# Minibinder design against a DUF4426 domain-containing protein

The target was a DUF4426 domain-containing protein from Gammaproteobacteria.

Target sequence: MKTAWISCLLALLLTLPLRAEQMKELGPWQVHYSAFNSSFLTPEVAKAYGLERSRYNGIVNIAVQNKQGVAQAVGISGEAKNLTGTIRNLSFQEVKEGDAIYYLAVLPYRNEDTYQFTLKIMGEGQQQTLTFQQTFYVD

Starting binder sequence: LKKLEKKFQSLLKEFKKDPKKALKVVIKGIEALQQFVKETKDEEEIKQAYSLYEEFAEELQELMQ

The two are predicted to dock like this:
Amino acid sequence: MKTAWISCLLALLLTLPLRAEQMKELGPWQVHYSAFNSSFLTPEVAKAYGLERSRYNGIVNIAVQNKQGVAQAVGISGEAKNLTGTIRNLSFQEVKEGDAIYYLAVLPYRNEDTYQFTLKIMGEGQQQTLTFQQTFYVD
Amino acid sequence: LKKLEKKFQSLLKEFKKDPKKALKVVIKGIEALQQFVKETKDEEEIKQAYSLYEEFAEELQELMQ
């Protein structure tokens, strides 16, 4: 009887890892995405890539890998639209770090802005669309 | 909270083995903090999580110099 209870607890702990990993499979790619306040970057990292640390600027990070986990260089364009109708076009900077390739864009925001992202990823003769949402906080 | 601290220590260890991965380590640290904050109801644990991140970020900054 106690074994069944433990199994129910484990199942509960494993259900709906909705927030565990920010990744979508899009065609031949595994696309990792995250967005965060630029002030979480360490000063040296921010300086190395010409990023300003500010409680009013977000960083949008996109990393594209193939199915074998190998970083892919791609073209990325797109926009972020908040709930009040503000549209911001994103300009992504490619950053190569060891074997990794990151695409970083700066997004100004106000406290509790929620942005819907619509990004076009282009490469290898194909195009995929990534959509996701992020709420930002000023602290 | 112990799992988050172990994650930060693991990331610092990864950076020491391959210092070329500073951006990766920072982003992974930020993502781990974000996930913990989303999953945790206790405000005191959230406050402690931010403090752990600050310690992690300070250590990483010093290792980069």

All structures and outcomes described here were predicted computationally, and none was measured.

## Helix 2 and the target's F40–T42 stretch

Round 1 made V26N in binder helix 2, where valine had rested against target L41. Predicted binding improved, and the mutant became the parent sequence. N26 kept that contact, reached target V45 and hydrogen-bonded to the backbone of target F40 and T42, while binder L60 and Q61 engaged T42. The small amide probably satisfied backbone groups that valine could not.

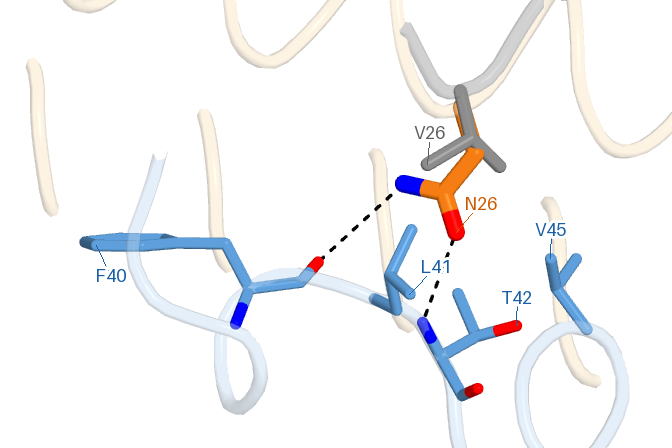
V26N beside target F40, L41, T42 and V45, with the old side chain in gray, the new in orange and target residues in blue. Each close-up shows one of several predicted models, with close polar atoms joined by dashes; only those that persist from model to model count as bonds in the text.

## The end of helix 3

Round 2 evaluated E62R, at a helix 3 position with no persistent target contact, and the computed effect was neutral. Arginine found no partner either, which may explain the indifference to charge, although a salt bridge appeared between binder K28 and target E21.

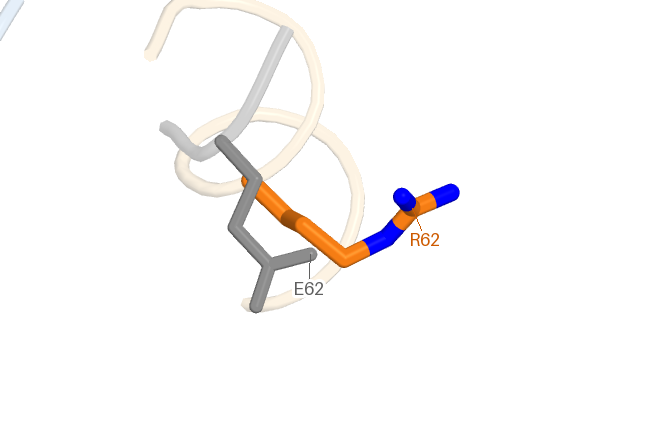
E62R, with no target residue near enough to draw.

## Hydrophobic positions on helix 2

Round 3 introduced L23Y. Leucine had touched target V45, Y49 and Y102, with its backbone hydrogen-bonded to target E97. With this mutation, modelled binding stayed put, and the parent sequence was kept. Tyrosine added contacts with target V95 and L104 and a hydrogen bond to target N61. This largely hydrophobic patch apparently had room for a ring without rewarding it.

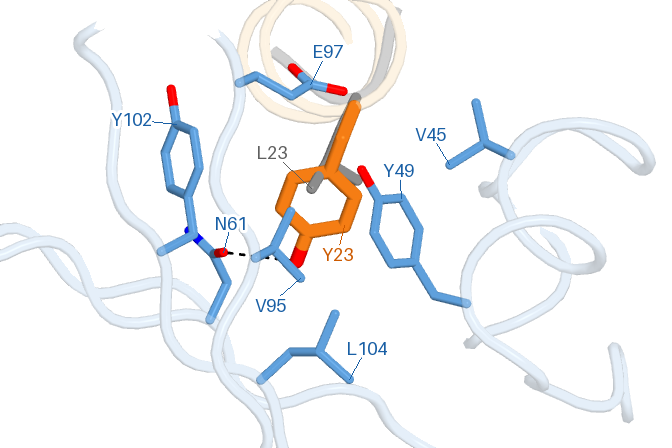
L23Y among target V45, Y49, N61, V95, Y102 and L104.

In round 4, I30W replaced an isoleucine lying against target F36 and F40. The mutation seemed to diminish predicted affinity sharply and was dropped. Tryptophan still touched both rings, but binder E31 lost its hold on target S34, and binder L33 lost target F40. The bulky indole probably pushed its neighbours away from the target.

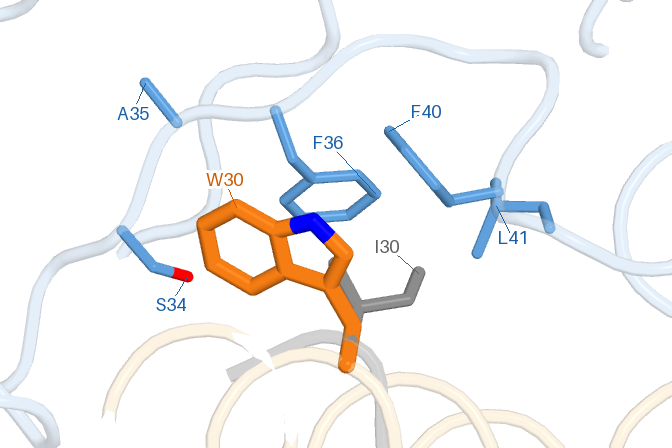
I30W beside target S34, F36, F40 and L41.

## Helix 3 and the target's S39–V45 stretch

Round 5 combined Q35E in helix 2 with A57K in helix 3. Q35 had no stable partner, and A57 only grazed target T42. Predicted binding held, and neither mutation was kept. E35 touched target A20, while K57 lay against target F40 and T42 and hydrogen-bonded to the backbone of target S39. Repulsion from nearby target R53, and the loss of binder Q61's hydrogen bond to T42, may have offset those gains.

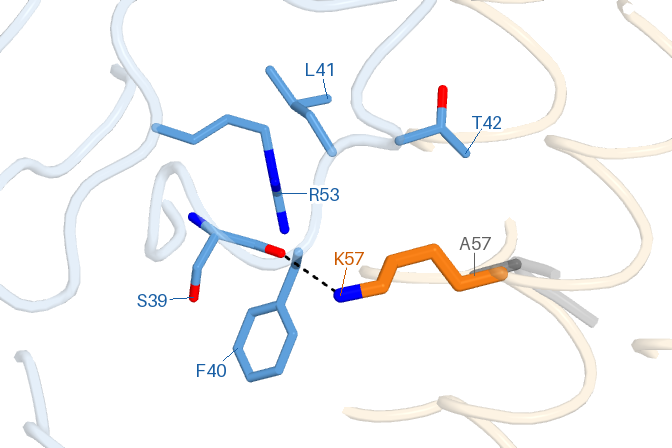
A57K beside target S39, F40, T42 and R53.

Round 6 tested M64Q, where methionine had leaned on target E44 and V45. The prediction was favorable, and the mutation joined the parent sequence. Glutamine stayed against E44, gave up V45 and hydrogen-bonded to target T42, while binder Q61 lost its own bond to that residue. An amide plausibly suited this polar edge better than a hydrophobic side chain did.

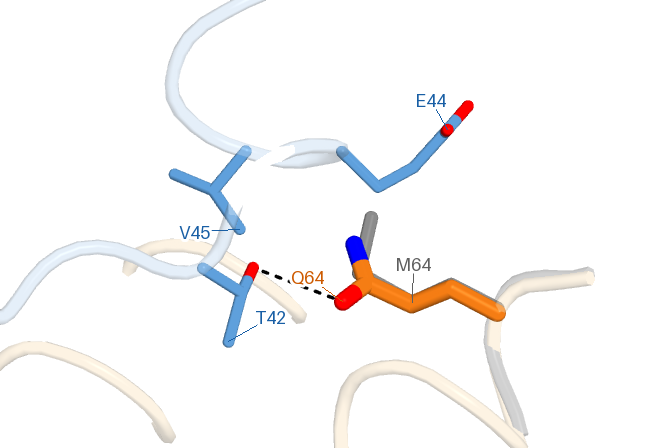
M64Q beside target T42, E44 and V45.

## Helix 2 and its flanking loops

Round 7 paired K24H and K38R, toward opposite ends of helix 2. K24 had bonded to target E97 through its backbone, and K38 had only brushed target Q22. With both mutations, modelled binding went up, and both were carried forward. H24 kept the backbone bond and added packing and a hydrogen bond with target Y102, while R38 settled against target Q22. Binder L23 gained target L104, and binder I27 lost target F36. Either mutation could have supplied the benefit.

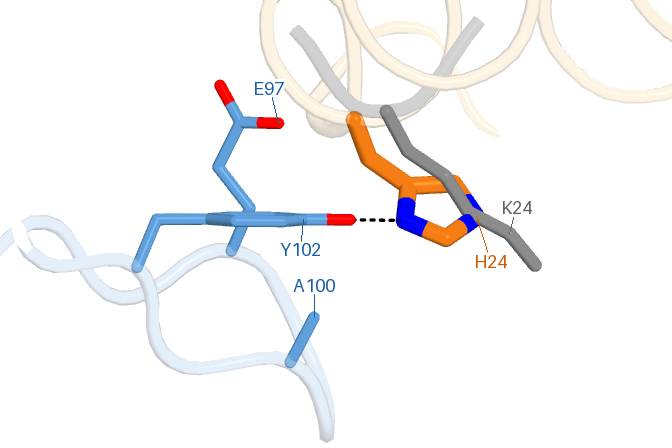
K24H beside target E97, A100 and Y102.

Round 8 made K41D in a binder loop, where lysine had no lasting target contact. Predicted affinity seemed intact, and the parent sequence was unchanged. Aspartate also made no contact, so the reversed charge probably lay too far away to matter.

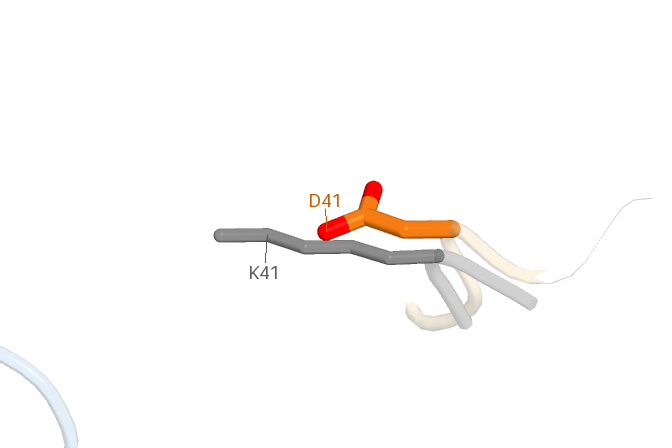
K41D, with no target residue near enough to draw.

Round 9 combined K20R, at a loop residue skimming target E97, with I30A, at the helix 2 residue facing target F36 and F40. Predicted binding worsened, and the pair was discarded. R20 remained marginal and A30 still touched both rings, but binder L23 lost target V45 and binder H24 no longer lay against target Y102. Alanine may have underfilled the space that tryptophan crowded, although its effect was not separated from that of K20R.

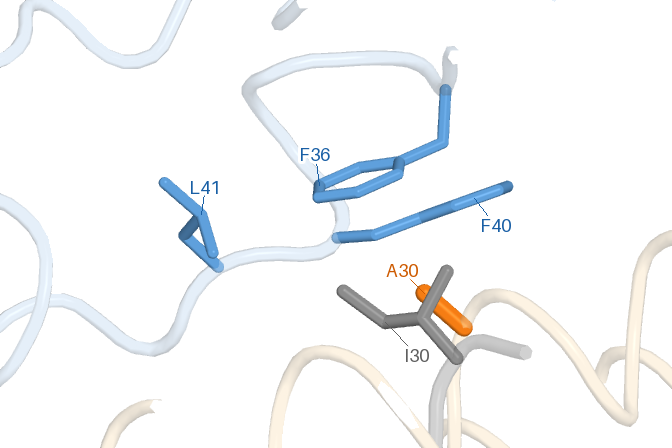
I30A beside target F36, F40 and L41.

Round 10 evaluated A22Q with the reversion R38K. Binder A22 had made a backbone hydrogen bond to target E97, and R38 had rested on target Q22. The computed call was neutral, so neither was adopted. The new glutamine kept the backbone bond, which needs no particular side chain, and K38 formed a salt bridge with target E21. This hinted that H24 had mattered more than R38 in round 7, though A22Q clouded the comparison.

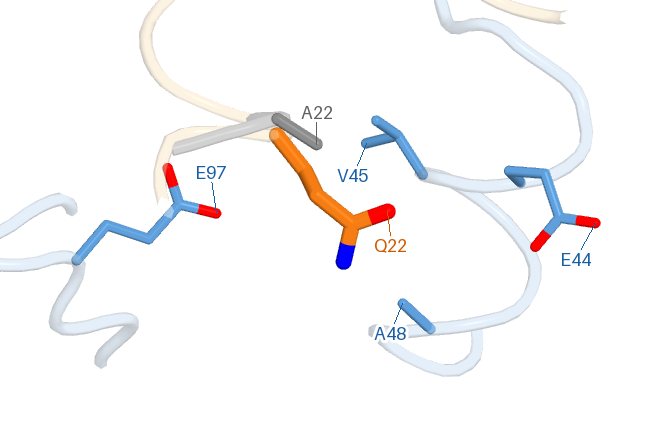
A22Q near target E44, V45, A48 and E97.

## Polar contacts along target F40–E44

Round 11 introduced N26H. Asparagine had touched target L41 and hydrogen-bonded to the backbone of target F40 and T42. With histidine there, modelled binding went down steeply, and N26 stayed. H26 bonded to T42 and touched target L41 and V45, but lacked the F40 bond. Binder L60 also lost T42, and binder Q61 lost its bond to the backbone of target E44. The ring was probably too large to copy the amide's geometry without disturbing helix 3.

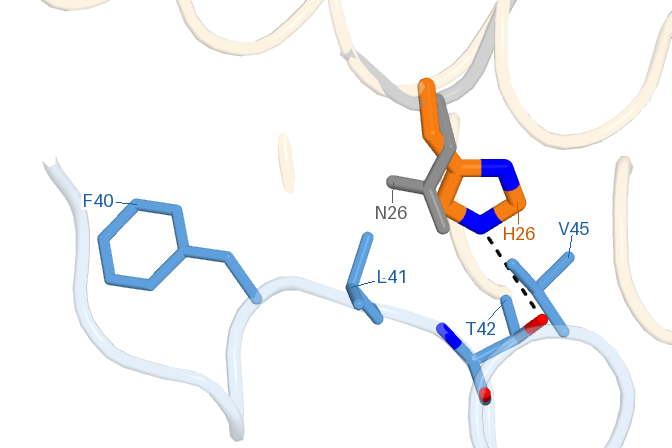
N26H beside target F40, L41, T42 and V45.

In round 12, Q61N shortened a helix 3 residue that lay along target T42, P43 and E44, bonding in this parent sequence to T42 and the E44 backbone. The mutation seemed to leave predicted affinity intact and was not kept. Asparagine lost the T42 bond but preserved the rest, and binder Q65 reached E44. That particular T42 bond therefore looked dispensable.

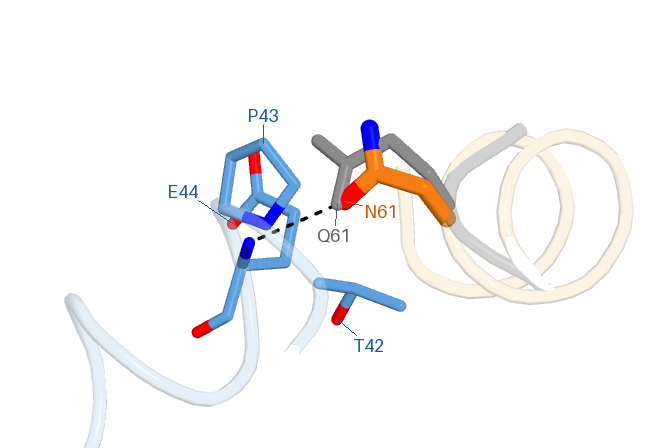
Q61N beside target T42, P43 and E44.

## The middle of helix 3

Round 13 made Y53I, replacing a tyrosine that both lay against target F40 and hydrogen-bonded to its backbone. Predicted binding worsened, and tyrosine was retained. Isoleucine still touched F40 but had no hydroxyl to offer. The missing bond, perhaps along with the loss of aromatic packing, was the likely cost.

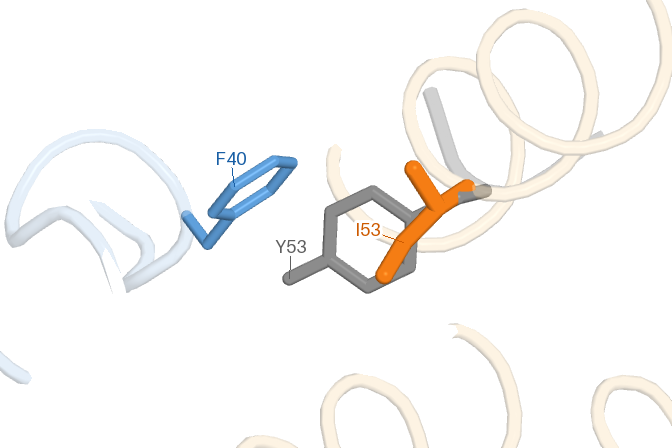
Y53I beside target F40.

Round 14 assessed L52A at the neighbouring binder position, which had no regular contact with the target. The prediction was neutral, and the parent sequence stood. Alanine made no contact either, and the modelled binder apparently tolerated the smaller side chain.

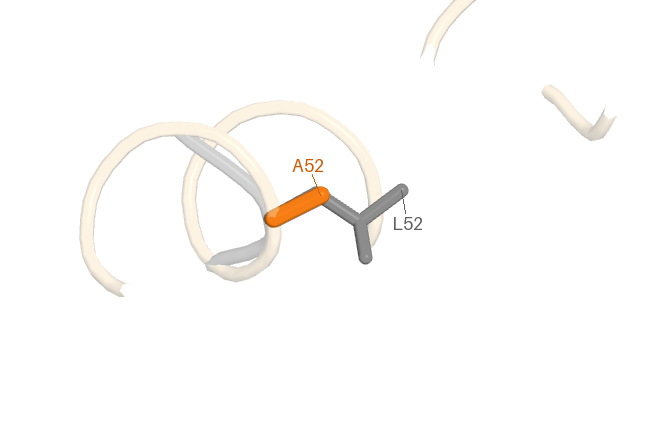
L52A, with no target residue near enough to draw.

## Helix 2 against the target's strands

Round 15 combined L23I and H24F. L23 had contacted target V45, Y49, V95, Y102 and L104, H24 had packed against and bonded to Y102, and both had backbone bonds to target E97. With the pair in place, modelled binding stayed level, and neither was taken forward. I23 lost Y102, while F24 spread over target V95, K96, E97, A100, I101 and Y102. Binder N26 traded its bond to the target F40 backbone for another to target T42. Broader packing may have compensated for the hydrogen bonds lost at both mutated positions.

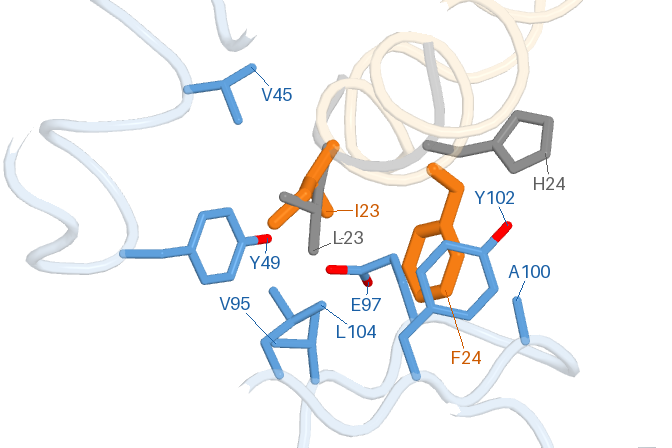
L23I and H24F among target V45, Y49, V95, E97, A100, Y102 and L104.

In round 16, I27T replaced an isoleucine nestled against target N61 and Y102. The mutation seemed to diminish predicted affinity and was set aside. Threonine hydrogen-bonded to N61 but no longer packed against either residue. The new bond probably could not repay the lost hydrophobic coverage.

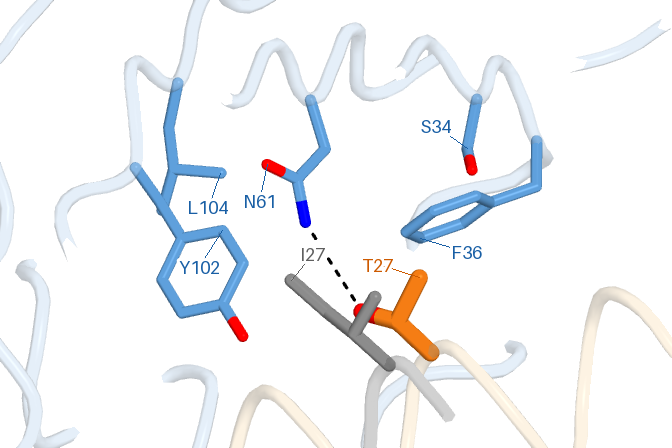
I27T beside target S34, F36, N61, Y102 and L104.

Round 17 made K28Q, where lysine had only glancing contact with target Y102. Predicted binding held, leaving the parent sequence as it was. Glutamine was just as peripheral, suggesting that the charge contributed little.

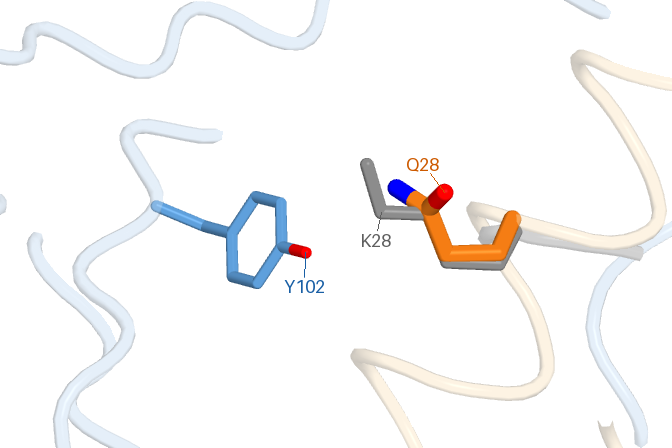
K28Q near target Y102.

Round 18 evaluated L23M with E31Y. L23 had occupied the hydrophobic patch around target Y49 and V95, while E31 had touched target S34 and hydrogen-bonded to it and to target N61. The computed call was neutral, and neither mutation was kept. Methionine exchanged target Y102 for target L41. Tyrosine kept the N61 bond and S34 packing, and binder Q34 took over hydrogen bonding to S34. These exchanges may have roughly balanced.

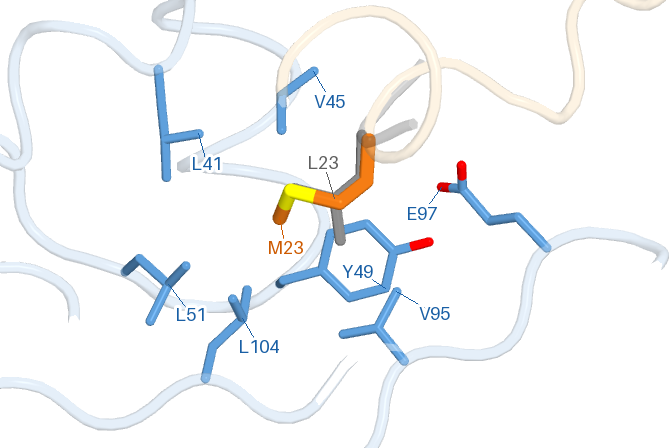
L23M among target L41, V45, Y49, V95, E97 and L104.

## The whole interface

The best design was the parent sequence established in round 7, carrying K24H, V26N, K38R and M64Q. It was predicted to bind far better than the starting binder, and its interface was modelled with confidence.

Final binder sequence: LKKLEKKFQSLLKEFKKDPKKALHVNIKGIEALQQFVRETKDEEEIKQAYSLYEEFAEELQELQQ

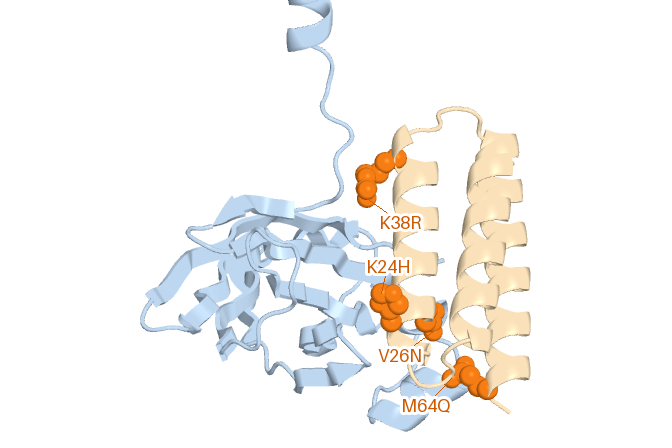
The final complex, with the target in pale blue, the binder in pale orange and the mutated side chains as orange spheres.

The predictions favored a hydrophobic face on binder helix 2, edged by well-fitted hydrogen bonds. Position 23 accepted several sizeable, mostly nonpolar side chains against target V45, Y49 and V95. Isoleucine fared best of the residues tried at position 27, against target N61 and Y102, and at position 30, against target F36 and F40. At position 24, a ring against target Y102 appeared compatible, although it was never tested alone.

Along the target's F40–E44 stretch, the predictions favored asparagine at binder position 26 and tyrosine at 53, both bonding to the target backbone, together with glutamine at 64 and either amide at 61. They argued against a bulky ring at 26 or 30, a small polar residue at 27, an aliphatic replacement at 53 and, less certainly, alanine at 30. Mutations at the peripheral binder positions 28, 41, 52 and 62 made little difference to predicted binding.